The target is a STAS domain-containing protein from Nonomuraea.

Target sequence: MLRVTVRRDRSAVVVALKGELDLHTQPLAEDAFAQVLTETAPHPSGVIADLSELTFCDSTGLSALISARHRLAADGRPLVLAGVHDRVTQVLSLTGLDRVFGCYATVAEAASALDQDG

Starting nanobody, the binder (numbered sequentially): QVQLQESGGGLVQPGGSLRLSCAASGRTSRIIIASWFRQAPGKEREFVAVALLGSGYPFYADSVQGRFTVSRDDAKNTVYLQMNSLKPEDTAVYYCAILAMDPGYKEYLYWGQGTQVTVSS

Predicted complex (target, then binder):
């Protein structure tokens, strides 16, 4: 199924998605991103969706990520992707969604990019 | 399966407008993601716009932001690209790409055959 964890890495918040992101599991991801928006702790520089352990993502999963990006952008926080591989890379490229997200090979690279952009 | 039919291209003067259509026919399928790409002669294919069913939040390439609008008509299973304030550099073959899910939850990526847009005096 899907396991979602939320943690800080430097000034960014990492939302790690492990398993399958689809119609049945997307509420778990949406809840995690909504929780980031309601945090009263120091405002993060951005949010990283760590997809390195994501084994499946369909179009409803991609839609959830785009909706989260929209909500986070309205709150002044970018959403970037880390650890994109295999089928997810293919779908992002063929749909043009790789132009919508900043994509990084690792969480560390994504976190560094967000720190420099502030 | 879903079949795509693009239309609406043509010759237009700079500053003019065109509306491209991408109609999906065949089995009942839920269009989740619809994208527009374009390819000018001698150049690589480039992203233009993307729309998601249900989210209502499209995204545009910087070069077309504010001039192009993507929309859809779910009753007709059709996606549109409204192109305003056209410039000679918009001249290209425009392609529709659709990521759709059938009732059995299988996903398919479909490409249209392209429609020519020419912007010249």
């Amino acid at each position: 199924m899907l396991r979602v964890t939320v943690r800080r890495d430097r000034s960014a918040v990492v939302v790690a998605l492990k398993g399958e992101l689809d119609l049945h599991t997307q509420p778990l991801a949406e809840d995690a991103f909504a929780q980031v928006l309601t945090e009263t702790a120091p405002h993060p520089s951005g949010v990283i969706a760590d997809l390195s352990e994501l084994t499946f993502c369909d179009s409803t999963g991609l839609s959830a990520l785009i909706s989260a990006r929209h909500r986070l952008a309205a709150d002044g926080r970018p959403l970037v992707l880390a650890g994109v591989h295999d089928r997810v890379t293919q779908v992002l490229s063929l749909t043009g969604l790789d132009r919508v997200f900043g994509c990084y090979a690792t969480v560390a690279e994504a976190a560094s990019a967000l720190d420099q952009d502030g | 399966q879903v079949q795509l039919q693009e239309s609406g291209g043509g010759l237009v003067q700079p500053g003019g407008s065109l509306r491209l259509s991408c109609a999906a026919s065949g089995r009942t399928s839920r269009i989740i993601i619809a994208s527009w790409f374009r390819q000018a002669p001698g150049k690589e294919r480039e992203f233009v716009a993307v729309a998601l069913l249900g989210s209502g939040y499209p995204f545009y390439a910087d070069s077309v932001q504010g001039r192009f609008t993507v929309s859809r008509d779910d009753a007709k299973n059709t996606v549109y690209l409204q192109m305003n304030s056209l410039k000679p550099e918009d001249t290209a073959v425009y392609y529709c790409a659709i990521l759709a899910m059938d009732p059995g939850y299988k996903e398919y990526l479909y490409w249209g055959q392209g429609t020519q847009v020419t912007v010249s005096s």

All structures here are computed, and each statement about binding rests on an assessment of the predicted interface, with nothing measured.

The mutant carrying p.Ile33Tyr and p.Phe59Tyr ranks far lower than the parent sequence, which at this point is the starting nanobody. In the parent, binder Ile33 in CDR1 rests against target Thr95, and binder Phe59 in CDR2 lies against target Arg69 and Val100. Both swaps add bulk and a hydroxyl to a nonpolar side chain, which may fit these surfaces poorly. The mutant has no reliable pose, so its contacts are unknown.

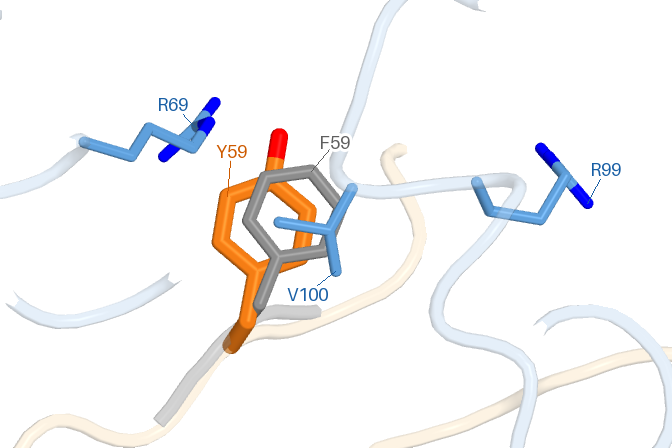
The p.Phe59Tyr swap is overlaid on the parent's pose near target Arg69, Arg99 and Val100, with the old side chain gray, the new one orange and target residues blue. These views use one predicted model apiece and draw its polar contacts as dashes; the description keeps to bonds found in a majority of the models.

Together, p.Ile32Leu, p.Ser35Glu and p.Tyr57Gly are predicted to diminish binding sharply. The parent's Ile32 touches target Ser59, its Ser35 hydrogen-bonds to the backbone of target Thr95, and its Tyr57 leans on target His70. Glutamate may be too long for a site suited to serine, and glycine offers no side chain for packing. No dependable pose is available to test either idea.

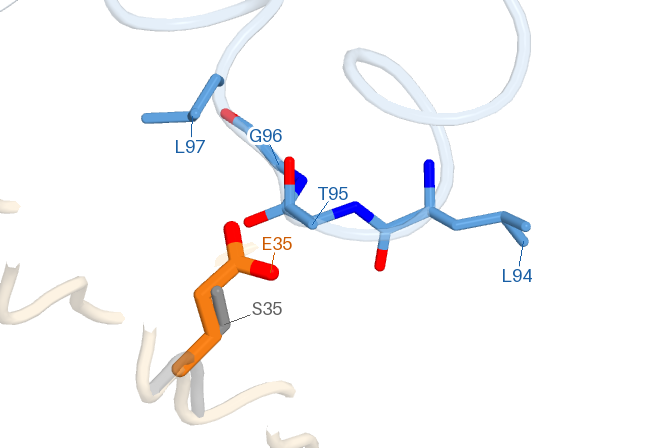
The p.Ser35Glu swap is superposed on the parent's pose beside target Leu94, Thr95, Gly96 and Leu97.

With p.Ile32Asn, p.Tyr57Gln and p.Phe59Lys, predicted affinity is much lower, and the binder cannot be placed with confidence. Polar side chains replace the groups that meet target Ser59, His70, Arg69 and Val100. Lost hydrophobic packing is a plausible cause, and binder Lys59 may also be repelled by target Arg69.

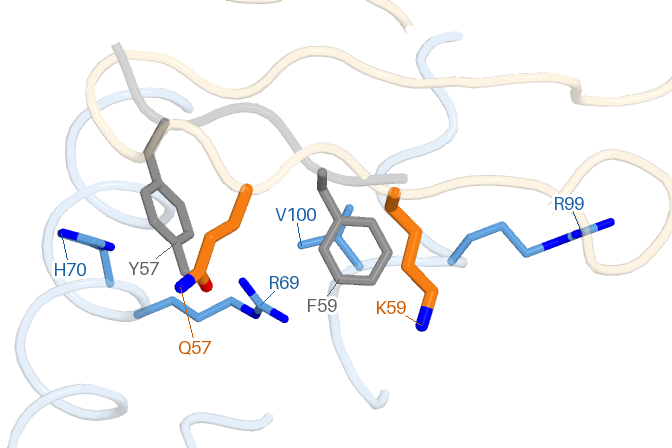
The p.Phe59Lys and p.Tyr57Gln swaps are shown with target Arg69, His70, Arg99 and Val100.

A mutant combining p.Tyr57Lys, p.Phe59Tyr and p.Leu109Ala is predicted to bind far more weakly. Its pose is unresolved, but lysine brings a positive charge to the position facing target His70, near the basic target Arg69. In CDR3, alanine removes most of the binder side chain that covers target Leu94. Either could add to any cost of tyrosine at binder position 59.

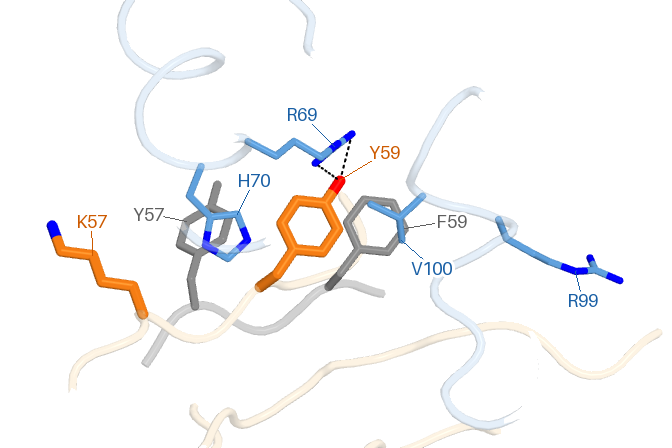
The p.Phe59Tyr and p.Tyr57Lys swaps appear alongside target Arg69, His70, Arg99 and Val100.

Predicted binding is weaker for p.Tyr57Leu, p.Leu99Ile and p.Leu109Met. The original binder residues contact target His70, Ser59 and Leu94, respectively. All the replacements are hydrophobic, which suggests that shape matters as well as polarity, although the uncertain pose leaves the drop unexplained.

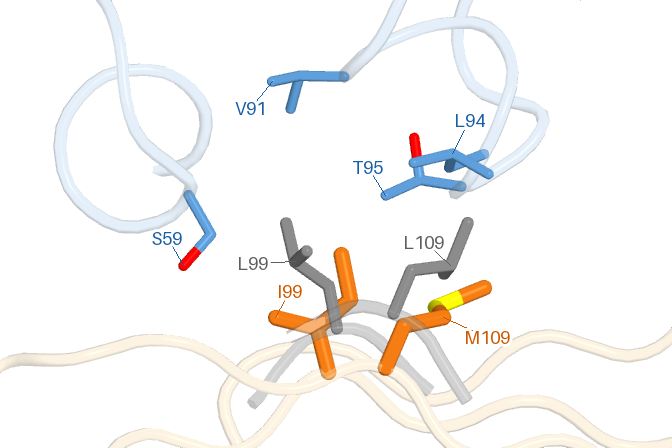
The p.Leu99Ile and p.Leu109Met swaps are drawn with target Ser59, Val91, Leu94 and Thr95.

The swaps p.Val50Ala, p.Phe59Tyr and p.Ala97Ser give a mutant that ranks much lower and lacks a trustworthy pose. Binder Val50 sits against target Leu97 in the parent, so shortening it could leave a gap, while binder Ala97 only grazes target Leu94. Tyrosine at binder position 59 again accompanies a large drop, but has not been tested alone.

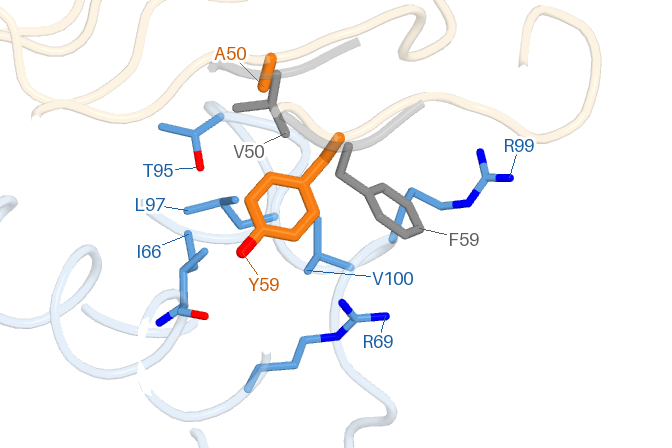
The p.Phe59Tyr and p.Val50Ala swaps are mapped onto the parent's pose among target Ile66, Arg69, Thr95, Leu97, Arg99 and Val100.

The mutant with p.Ser55Leu, p.Tyr57Ile and p.Leu109Phe is predicted to bind more tightly. Binder Ser55 in CDR2 scarcely reaches target Ser63, whereas the longer leucine packs against this helical residue. Binder Ile57 retains the contact with target His70, and binder Phe109 presents a broad ring to target Leu94. Fuller nonpolar coverage may explain the gain, though no swap can be credited separately. This mutant becomes the parent sequence.

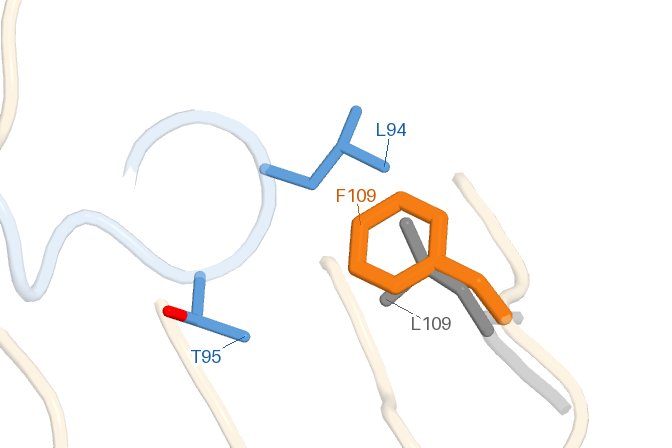
The p.Leu109Phe swap is shown next to target Leu94 and Thr95.

Introducing p.Ser35Gln and p.Ile57Leu makes predicted binding much weaker, with no well-defined pose. Like glutamate, glutamine may be too long to reproduce the hydrogen bond from binder Ser35 to the backbone of target Thr95. Leucine also branches differently from isoleucine, which could alter the fit against target His70.

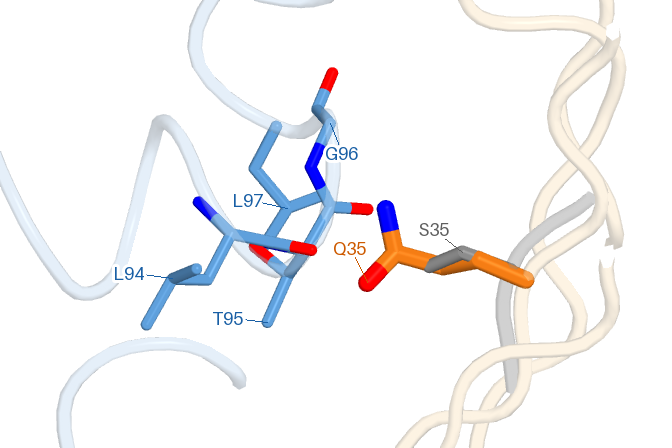
The p.Ser35Gln swap is placed on the parent's pose with target Leu94, Thr95, Gly96 and Leu97.

Predicted affinity is far lower with p.Val50Ala, p.Leu55Glu and p.Ala97Pro. These swaps trim the side chain facing target Leu97, put a charge where leucine meets target Ser63, and introduce proline at the base of CDR3, where it could distort the binder's backbone. The model cannot settle on a pose, so each explanation is tentative.

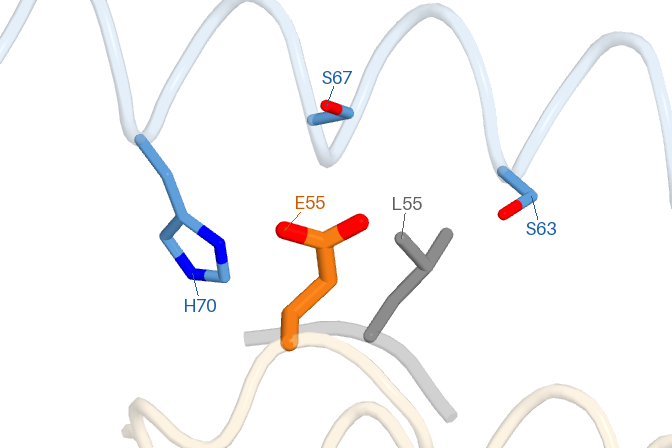
The p.Leu55Glu swap is pictured with target Ser63, Ser67 and His70.

The combination of p.Leu52Ile, p.Phe59Val and p.Phe109Arg ranks about level with the parent sequence. Binder Ile52 touches target Ser63 and Ile66, as leucine does. Binder Val59 keeps target Val100 but gives up the phenylalanine's contacts with target Ile66 and Arg69. Binder Arg109 lies along target Leu94 and reaches target Val91, presumably using its long aliphatic stem. New packing also joins binder Ile33, Ser35 and Phe37 to target Ser59, Thr95 and Leu94, respectively. Gains and losses may cancel, and the parent is retained.

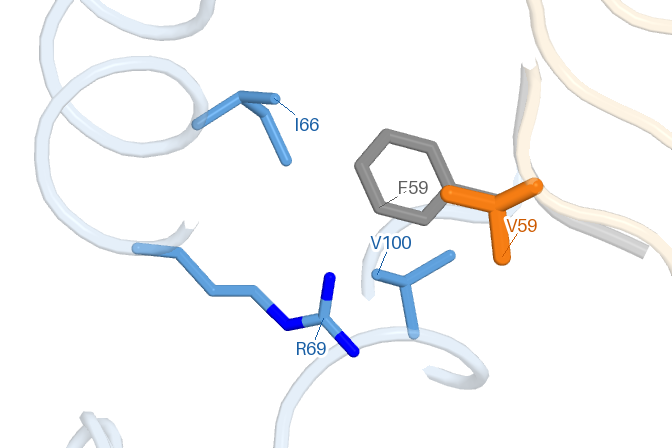
The p.Phe59Val swap is displayed with target Ile66, Arg69 and Val100.

A mutant bearing p.Ile32Arg, p.Met101Arg and p.Glu107Leu is predicted to bind much more weakly and has no credible pose. In the parent, binder Glu107 in CDR3 hydrogen-bonds to both the backbone and side chain of target Ser59. Leucine cannot form those bonds, even though it removes a like charge near target Asp58. The arginines replace binder Ile32, which presses on target Ser59, and binder Met101, which only brushes it, and their effects cannot be separated here.

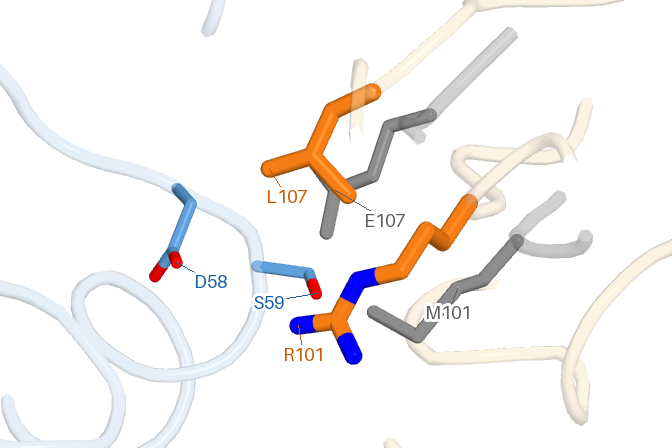
The p.Glu107Leu and p.Met101Arg swaps are shown beside target Asp58 and Ser59.

Making p.Leu52Trp, p.Phe59Glu and p.Leu99Ala is predicted to diminish binding. Binder Glu59 forms a salt bridge with target Arg69 and still touches target Val100, but loses target Ile66. Binder Trp52 keeps target Ile66 and exchanges target Ser63 for His70, while binder Leu55 also leaves target Ser63. Binder Ala99 makes only glancing contact with target Ser59 and Thr95. The salt bridge apparently fails to offset the lost packing, even with new contacts from binder Ile32 and Met101 to target Thr60 and from binder Ile33 to target Ser59.

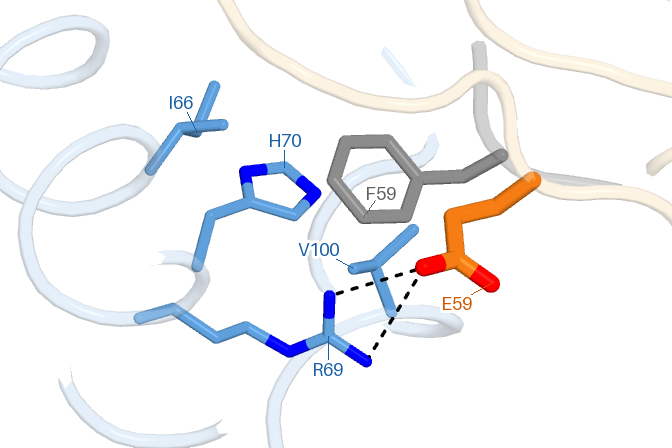
The p.Phe59Glu swap is drawn with target Ile66, Arg69, His70 and Val100.

The pair p.Leu99Tyr and p.Glu107Gly ranks far lower. Both parent residues meet target Ser59: tyrosine may crowd it, and glycine lacks the carboxylate that hydrogen-bonds to it. The pose is unreliable, but this is again a large drop in a mutant without an acidic residue at binder position 107.

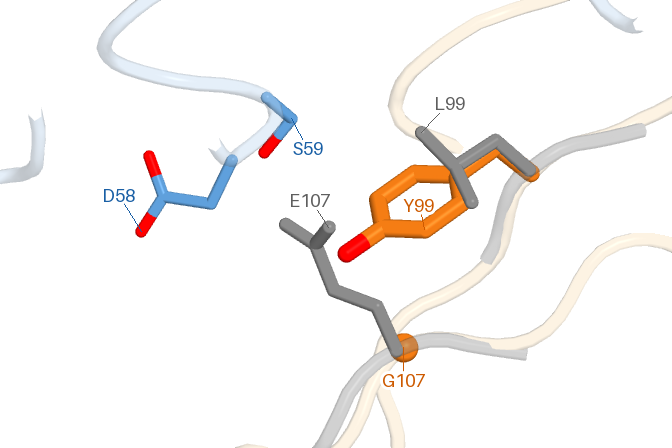
The p.Glu107Gly and p.Leu99Tyr swaps are overlaid on the parent's pose near target Asp58 and Ser59.

For p.Ile32Phe, p.Leu52Tyr and p.Phe109Asp, predicted binding is far weaker, and no convincing pose emerges. Aromatic rings may be too bulky where the parent's Ile32 meets target Ser59 and its Leu52 meets target Ser63 and Ile66. Aspartate, short and charged, offers target Leu94 little of the nonpolar surface that phenylalanine or arginine provides.

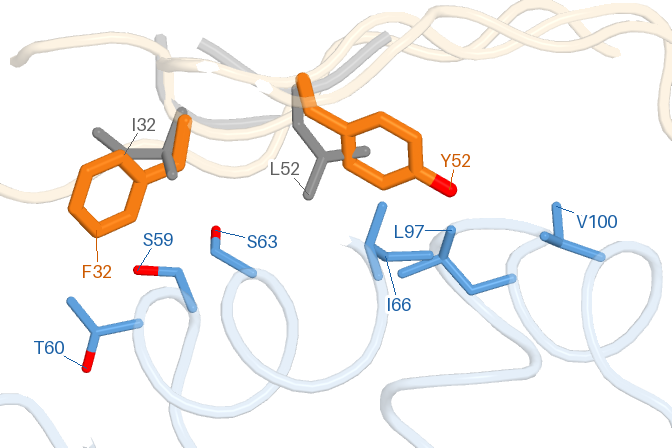
The p.Leu52Tyr and p.Ile32Phe swaps are superposed on the parent's pose with target Ser59, Thr60, Ser63, Ile66, Leu97 and Val100.

The mutant with p.Ile32Ser and p.Phe109Gln has a much lower predicted affinity. Smaller, polar side chains replace the hydrophobic ones that cover target Ser59 and Leu94. Reduced packing is a likely cause, although the pose is too uncertain to confirm it.

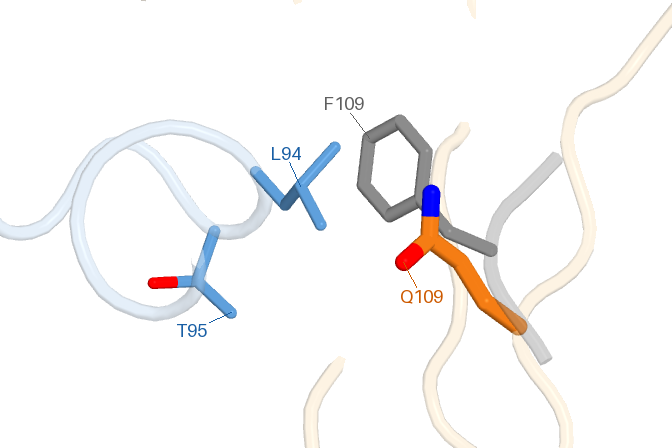
The p.Phe109Gln swap appears with target Leu94 and Thr95.

Together, p.Gly54Ala, p.Met101Arg and p.Glu107Asp are predicted to boost binding. Where methionine only skims target Ser59, binder Arg101 forms a salt bridge with target Asp58 and packs against target Thr60. Binder Asp107 preserves the hydrogen bonds to target Ser59, still close to the like charge of target Asp58. Binder position 54 has no persistent contact before or after. Elsewhere, binder Tyr105 gains target Leu23, and binder Leu55 loses target Ser63. The salt bridge plausibly helps, and the earlier drop with p.Met101Arg may reflect the swaps that accompanied it. This mutant is the new parent sequence.

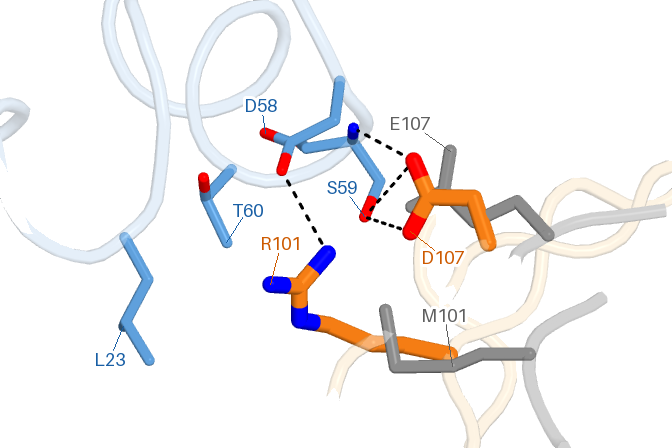
The p.Glu107Asp and p.Met101Arg swaps are shown with target Leu23, Asp58, Ser59 and Thr60.

With p.Ile32Tyr, p.Ser35Thr and p.Ile57Leu, the binder ranks far lower. Binder Tyr32 keeps target Ser59 and adds target Thr60, and binder Thr35 adds packing to its hydrogen bond with the backbone of target Thr95. Binder Leu55 gains target Ser67. However, binder Leu57 touches target His70 without reaching target Ile66, as the parent's isoleucine does. Binder Leu52 also loses target Ser63, and binder Tyr105 loses target Leu23. These mixed changes do not readily explain so large a drop.

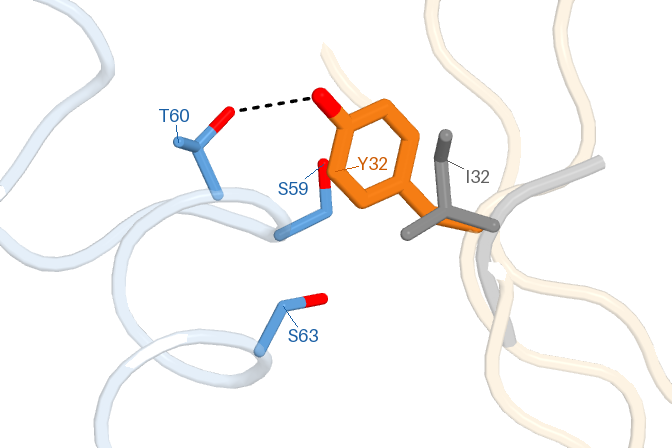
The p.Ile32Tyr swap is pictured with target Ser59, Thr60 and Ser63.

Predicted binding is stronger with p.Leu52Ala and p.Pro58Ala. Binder Ala52 keeps target Ile66 but no longer reaches target Ser63, while binder Leu55 now packs against both target Ser63 and Ser67. Neither proline nor alanine at binder position 58 contacts the target consistently. A smaller side chain or a freer backbone may let CDR2 settle against the helix, and both swaps are kept.

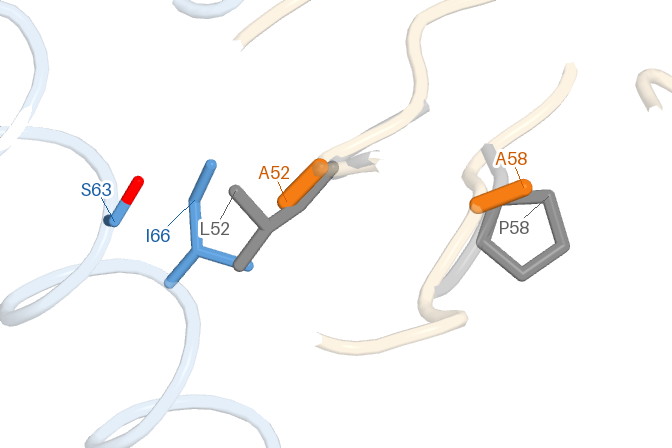
The p.Leu52Ala and p.Pro58Ala swaps are drawn with target Ser63 and Ile66.

This mutant is the best design overall, ranking far higher than the starting nanobody, with a confidently predicted interface. It carries p.Leu52Ala, p.Gly54Ala, p.Ser55Leu, p.Tyr57Ile, p.Pro58Ala, p.Met101Arg, p.Glu107Asp and p.Leu109Phe.

Final sequence: QVQLQESGGGLVQPGGSLRLSCAASGRTSRIIIASWFRQAPGKEREFVAVAALALGIAFYADSVQGRFTVSRDDAKNTVYLQMNSLKPEDTAVYYCAILARDPGYKDYFYWGQGTQVTVSS

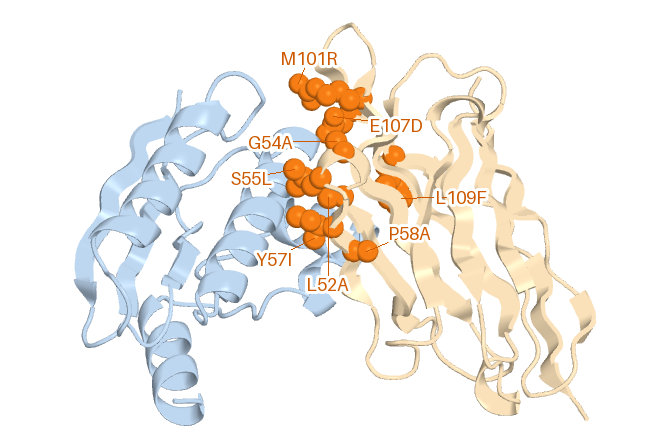
The whole final complex is shown with the target pale blue, the binder pale orange and side chains that differ from the start as orange spheres.

The predictions favor a binder that covers this target's helices with well-fitted nonpolar side chains, although no swap is tested alone. Along target Ser63 to His70, the preferred CDR2 has a small Ala52 and the hydrophobic Leu55, Ile57 and Phe59, the last also reaching target Val100. Target Leu94 to Arg99 is covered by binder Ile33, Val50, Phe109 and the framework residues Phe37 and Phe47. Binder position 109 appears to need a large packing surface, with arginine tolerated in one combination.

The favored polar contacts are a small Ser35 on the binder bonding to the backbone of target Thr95, an acidic binder residue 107 bonding to target Ser59, and binder Arg101 pairing with target Asp58. Binder Ile32 and Leu99 also pack on target Ser59, and binder Tyr105 on target Leu23.

The predictions argue against replacing binder Ile32, Ser35, Val50 or Leu99, or removing the acid at position 107. They also disfavor aromatics at binder position 52, leucine, glycine, glutamine or lysine at 57, and tyrosine or charged residues at 59, since every mutant with one of these ranks lower than its parent sequence.